# Designing a nanobody against a DUF2384 domain-containing protein

The target is a DUF2384 domain-containing protein from Alphaproteobacteria.

Target sequence: MQRADLVAAGGTYDLSEVRELFGAISRQAIDKKARDGSLLAVPGPGNSRRYPTLQFSDDGSLVQGLRQVRAALPTTDPWAVLNFLVNPDPRLGGRAPIALLHGGEVAIVVEAAKRMGEQGA

Starting nanobody, numbered sequentially rather than by an antibody scheme: QVQLVESGGGLVRPGGSLRLSCAASGSISSMIIVGWYRQAPGKQRELVARITRKDNAKYADSVKGRFTISRDNAKNAVYLQMNSLKPEDTAVYYCNALGSRDSAERYWGQGTQVTVSS

The predicted pose of the binder on its target:
Amino acid sequence: MQRADLVAAGGTYDLSEVRELFGAISRQAIDKKARDGSLLAVPGPGNSRRYPTLQFSDDGSLVQGLRQVRAALPTTDPWAVLNFLVNPDPRLGGRAPIALLHGGEVAIVVEAAKRMGEQGA
Amino acid sequence: QVQLVESGGGLVRPGGSLRLSCAASGSISSMIIVGWYRQAPGKQRELVARITRKDNAKYADSVKGRFTISRDNAKNAVYLQMNSLKPEDTAVYYCNALGSRDSAERYWGQGTQVTVSS
């Protein structure tokens, strides 16, 4: 799955939209979430930051466990993180990691993320 | 595509009330947030109120306690009840919706004028 296809298919929010989802918190608070890995940001047009929509639940809340998953992955590249989250994984019974995170199944997704580096080696 | 059409604007005296309605052509229940923005002449558009799919409402400080946002998924509509109106509330009011994870598009209505004047 190519980078452009991932963004176009899943969509992204801009900063103002993410601030609305969180209830109008500061830009600094959003930046902190992005730095600590709990919120995934990708590059957008004109050096903007875009926030993939898949990390938000239907009620607008941010998915739990993303920081732990990102710490377990062999890469910090946000596009590689996004690609891991959206693709069905045989270690997860053909389920996408992001769907399991929304279901609260953080530990098994973290384990799959760790094993991604082992098989790539 | 979702189209949003506002109605209910008009001229009202200070202290009066108006109810804005926003009719949607597509399913509003699939929107992660729906809300109202306003723009007064010479000012930037500002958030007035928004409501999430779980009915969590947030309001601008300037309207808290006077305005109430609601939605009716069965009627595919969003409402803004505006009480105790002040001249400072004079603006064009825009309905807005933000799509959920799989259809993250932002939709705007054409706007409806609210004028609070004696």

All structures and effects described here are computed predictions, not experimental measurements.

## Contacts along the target's E17–G23 stretch

The first design, I32H+L98N, is less likely to bind than the starting nanobody, by the model. In that baseline, I32 of CDR1 rests on the target's L21 and G60, and L98 of CDR3 lies against the target's Y13 and E17. The variant has no reliable pose. Both substitutions put polar groups in place of hydrocarbon, which plausibly weakens the packing, but their effects cannot be separated.

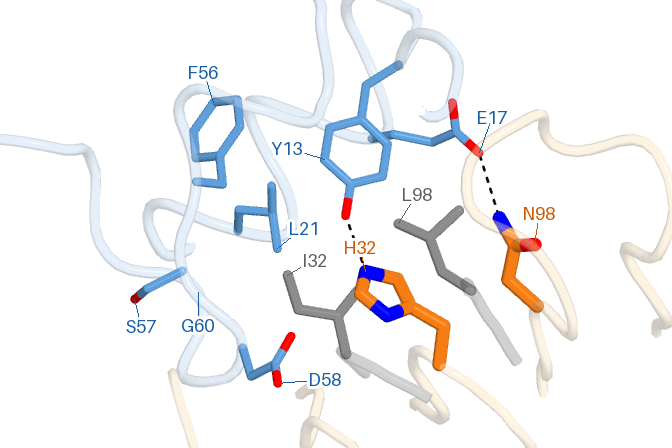
I32H+L98N near target Y13, E17, L21 and G60, with old side chains in gray, new ones in orange and target residues in blue. The close-ups each come from a single predicted structure, whose polar contacts are dashed; the text follows the consensus of the predictions, so the two can differ.

R50K also lowers the predicted chance of binding. The binder's R50, in CDR2, donates a hydrogen bond to the backbone of target E20, and with lysine the model cannot settle on a complex. Since the charge is retained, arginine's longer reach and broad guanidinium group probably matter here.

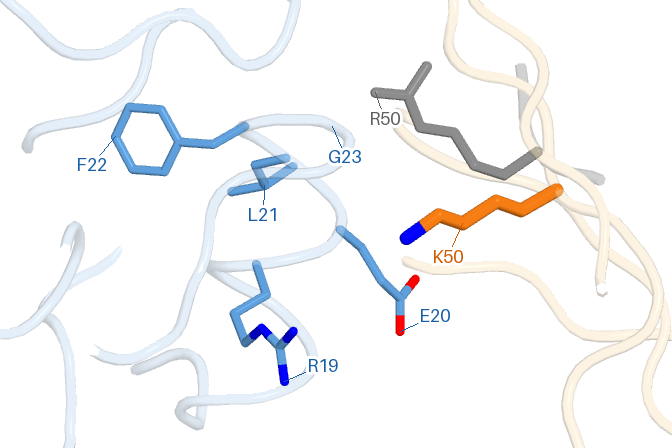
R50K beside target E20, L21 and G23.

With I33L+R53G+D102F, the model finds binding more likely, and this design becomes the baseline. In CDR1, L33 covers target E20 and L21 as isoleucine did. In CDR2, G53 gives up arginine's salt bridge to target D58 and only grazes D58 and D59. In CDR3, F102 brushes target G10, where aspartate had no lasting contact. The binder's I32 also gains target Y13, and its R101 now packs against target H102. No single substitution can take the credit, but the salt bridge from position 53 is evidently dispensable.

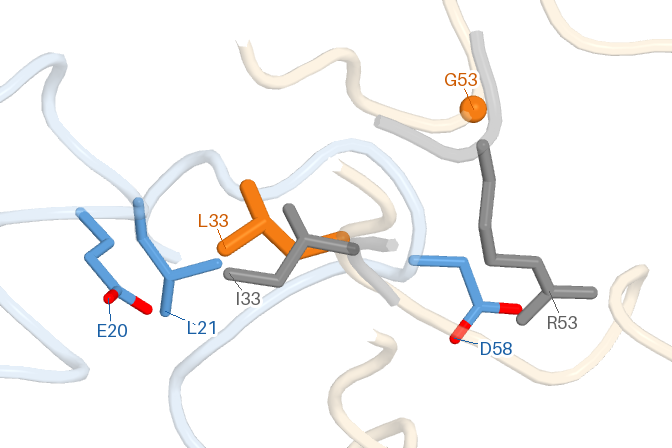
I33L and R53G with target E20, L21 and D58.

## CDR3 and the loop around target D58

R101V makes binding less likely in the model. In the baseline, R101 of CDR3 forms a backbone hydrogen bond to target T53 and lies along target T53, L54 and H102. Valine leaves the nanobody without a dependable placement, presumably because a short, branched side chain cannot span that surface.

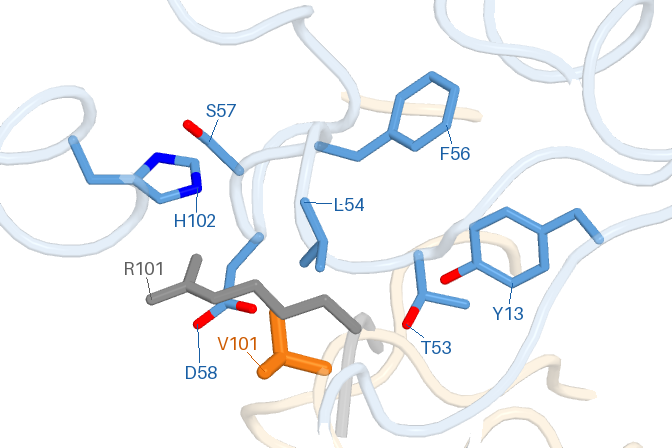
R101V among target T53, L54, F56 and H102.

The design I32V+K58I is predicted to be much more likely to bind and is carried forward. V32, a methyl group smaller than isoleucine, keeps target L21, D58 and G60 but lets go of Y13. In CDR2, I58 sits against target G23, which lysine had hardly reached; a glycine leaves exposed backbone that a nonpolar side chain can cover.

Other contacts shift too. The binder's R50 trades its hydrogen bond to the E20 backbone for packing and a salt bridge with that glutamate. Its R101 loses the bond to T53 and the contact with H102, and bonds to the backbone of target A9. The pair may allow a better seating overall, though neither substitution is tested alone.

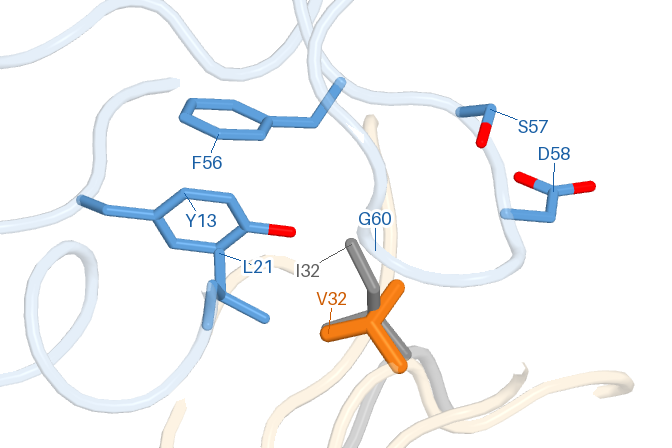
I32V near target Y13, L21, D58 and G60.

Binding becomes much less likely, by the model, with L33N+G53Y. In the new baseline, binder L33 packs against target E20, and binder G53 makes a backbone-to-backbone hydrogen bond with target D59. The variant yields no trustworthy complex. Asparagine offers less nonpolar surface, and tyrosine may crowd a close approach of the two backbones; either could be responsible.

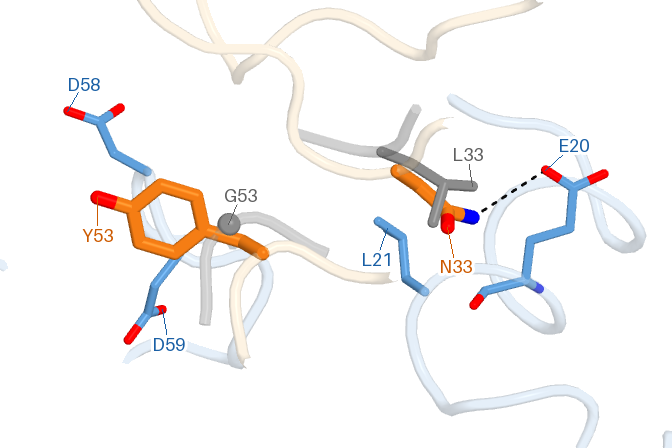
L33N+G53Y with target E20, L21, D58 and D59.

K54F+R101I+F102D likewise leaves the nanobody far less likely to bind in the model. The baseline's K54, in CDR2, lies against target D59 and S61. Its R101 bonds to A9 and covers G10, T53 and L54, while its F102 packs on target A9 and G10 and pairs backbones with G10. With all three replaced, the pose is uncertain. The loss of a positive charge beside D59 and of two large CDR3 side chains could each contribute.

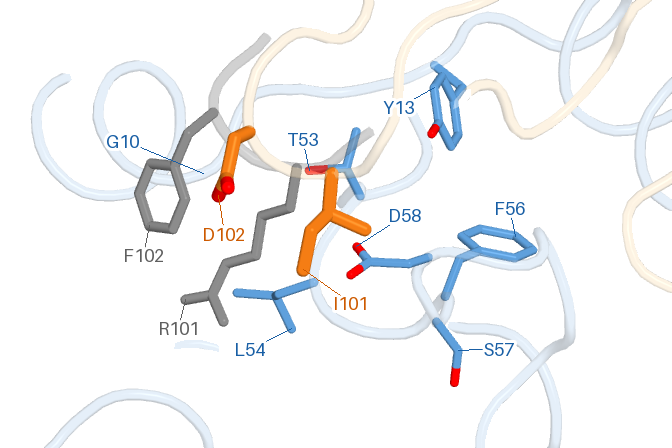
R101I and F102D near target G10, Y13, T53 and L54.

## The rim of the interface and the residues within it

M31F sharply reduces the modelled likelihood of binding. Methionine and phenylalanine at this CDR1 position both merely skim target D58, so the direct contact does not explain the result. Elsewhere, binder L33 gains L21, and R50 and R101 recover their earlier hydrogen bonds. However, R50 loses its salt bridge to target E20, R101 loses G10, and F102 loses A9. The rigid ring may act indirectly, by shifting the loops.

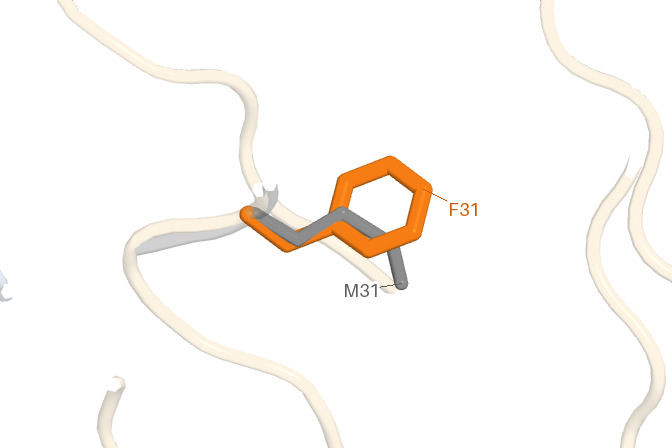
M31F, with no target residue close enough to be drawn.

The model rates V32I+L33I+A104G much less likely to bind. I32 touches the same target residues as valine, and I33 adds L21 to its contact with E20. In CDR3, alanine had packed against target Y13, whereas G104 only grazes T12, Y13 and T53. CDR2 also changes: T52 gains target L21, but G53 and K54 lose D59, and I58 loses G23. Small substitutions in other loops thus appear able to unseat CDR2, though which one does so is unresolved.

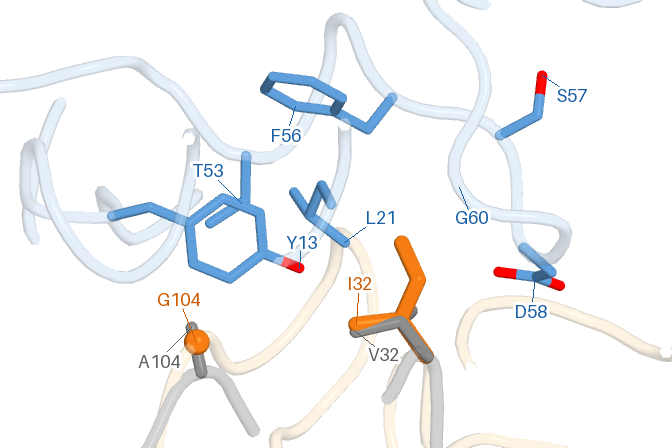
V32I and A104G with target Y13, L21, T53 and D58.

A57P leaves the predicted likelihood of binding about the same, and the baseline stays. Neither residue at this CDR2 position holds a steady contact with the target. Binder L33 gains target L21 and binder S100 gains a hydrogen bond to target D58, without evident benefit. The loop seems to tolerate proline here.

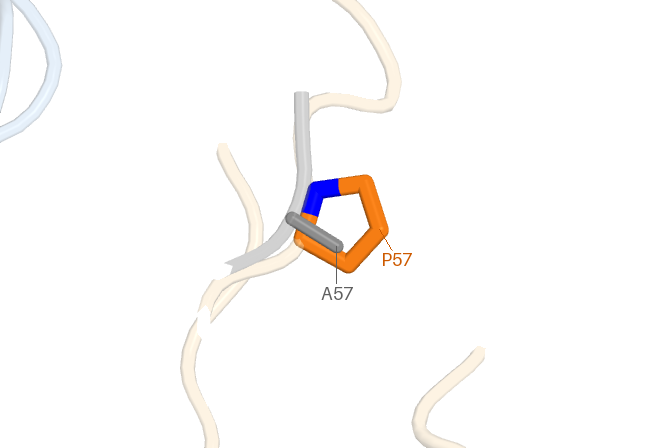
A57P, with no target residue near enough to be shown.

For V32I+K54R+L98I, predicted binding is far less likely. The baseline residues contact target L21, D58 and G60 (V32), D59 and S61 (K54), and Y13 and E17 (L98), but the variant cannot be placed with confidence. Each substitution preserves chemical class while changing size or branching, which suggests that shape matters at one or more of these sites.

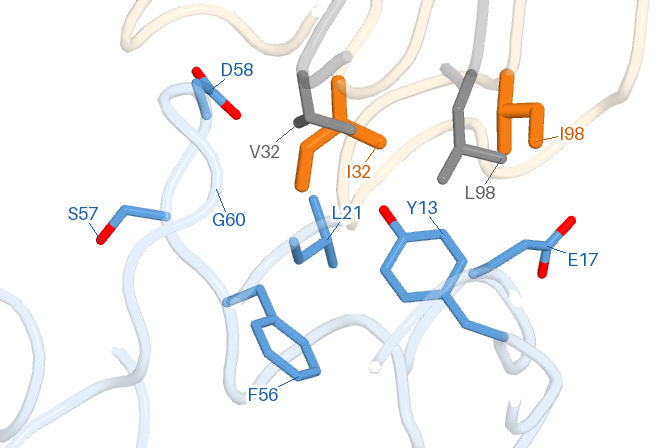
V32I and L98I near target Y13, E17, L21 and G60.

V32E+R50M+R101H is also much less likely to bind, according to the model, and has no well-defined pose. E32 brings a negative charge to a site beside target D58. M50 cannot form arginine's salt bridge with target E20, and H101 is probably too short to both bond to target A9 and cover T53 and L54. The design does not distinguish among these possible costs.

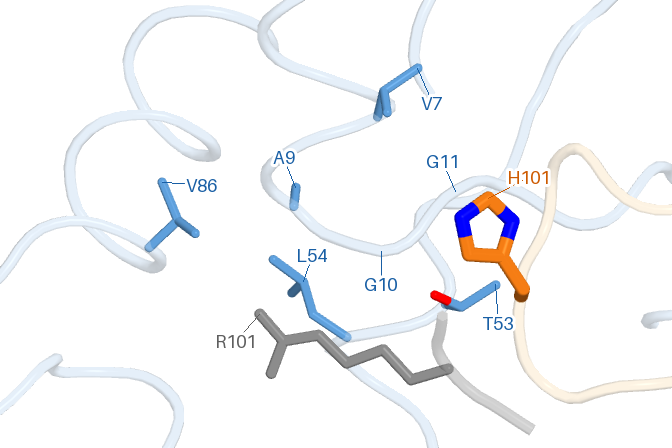
R101H, laid onto the baseline pose, with target A9, G10, T53 and L54.

## Loop positions near target D58 and D59

S100Y brings a large drop in the computed chance of binding. Serine at this CDR3 position hardly touches target Y13 and D58, whereas tyrosine packs against F56, S57 and D58 and hydrogen-bonds to the F56 backbone. Binder L33 gains L21, and R101 and F102 pick up target A8, but R101 loses its packing on G10 and F102 its backbone bond to it. The ring may make its new contacts at the expense of its neighbours' better ones.

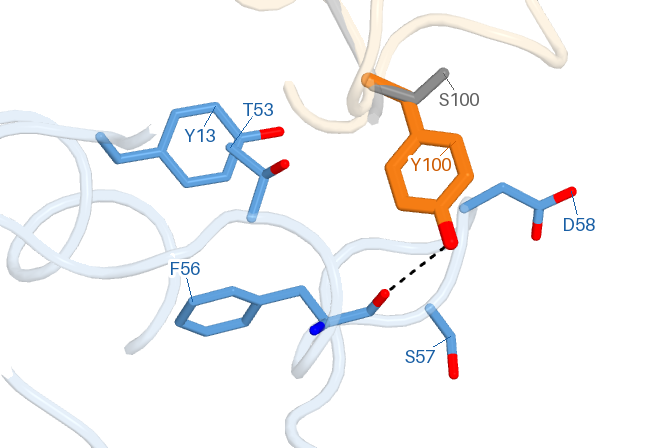
S100Y against target F56, S57 and D58.

By the model, G53R+K54T is far less likely to bind. R53 restores the original salt bridge to target D58 in place of glycine's backbone bond to D59. T54 only brushes D59, where lysine had packed against D59 and S61. Binder V32 loses D58 and G60, and R50 swaps its E20 salt bridge for the earlier backbone bond. Although L33 gains L21 and R101 regains its bond to T53, the close fit against the target loop seems to be worth more.

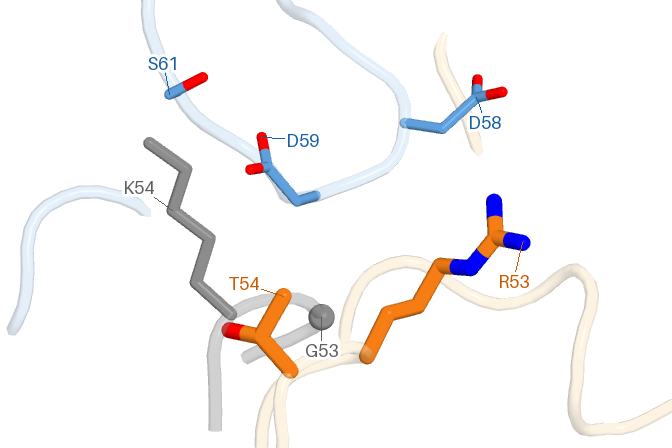
G53R+K54T with target D58, D59 and S61.

S30H+I58S+A104L makes modelled binding much less likely as well. In the baseline, S30 of CDR1 just reaches target D58, I58 covers G23, and A104 sits against Y13. No convincing pose emerges for the variant. Serine may be too small and polar to cover G23, or histidine or leucine too bulky for their sites.

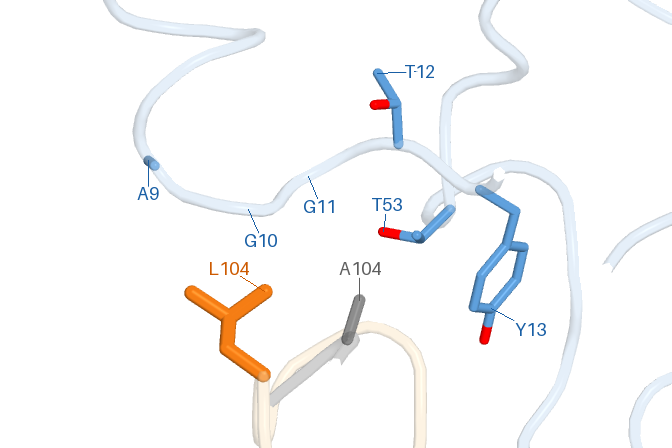
A104L near target G10, T12, Y13 and T53.

V34M is more likely to bind, by the model, and becomes the baseline. Neither valine nor methionine at this CDR1 position keeps a contact with the target, but binder S30 now packs against target D58. Position 34 usually points into a nanobody's core, so methionine may adjust the loop from beneath.

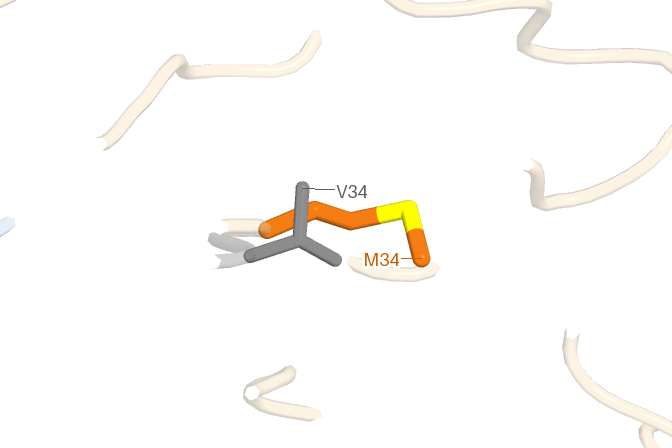
V34M, with no target residue within drawing range.

## The assembled interface

The best design overall is I32V+I33L+V34M+R53G+K58I+D102F. It has a confidently modelled interface and is predicted to be much more likely to bind than the starting nanobody.

Its sequence is: QVQLVESGGGLVRPGGSLRLSCAASGSISSMVLMGWYRQAPGKQRELVARITGKDNAIYADSVKGRFTISRDNAKNAVYLQMNSLKPEDTAVYYCNALGSRFSAERYWGQGTQVTVSS

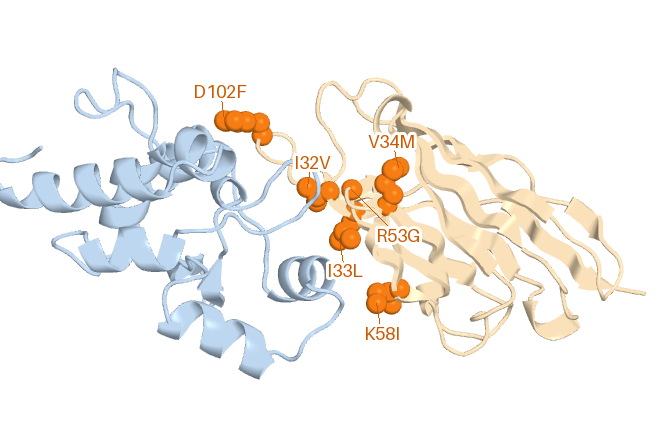
The whole final complex, with the target in pale blue, the binder in pale orange and side chains that differ from the start as orange spheres.

## What this target wants from a binder

The predictions favor polar partners around target E20: salt bridges from binder R50 and R106, and a hydrogen bond from framework Y37. Compact nonpolar side chains surround them, with binder L33 on E20, V32 on L21, I58 on G23, L98 on Y13 and E17, and A104 on Y13, to which G99 also bonds through its backbone.

In CDR3, the model favors a long arginine at 101, reaching target A9, G10, T53 and L54, beside a phenylalanine at 102 on A9 and G10. At the target's D58–G60 loop it favors a close approach by binder S30, V32, G53 and K54, with methionine behind CDR1 at 34. Several of these preferences rest only on combined substitutions.

The predictions argue against replacing the arginines at 50 and 101 and against aromatic bulk at 31 or 100. Less certainly, they disfavor polar residues at 32, 33, 58 and 98 and large side chains at 53. An added contact or salt bridge is no predicted gain if it displaces the contacts around it.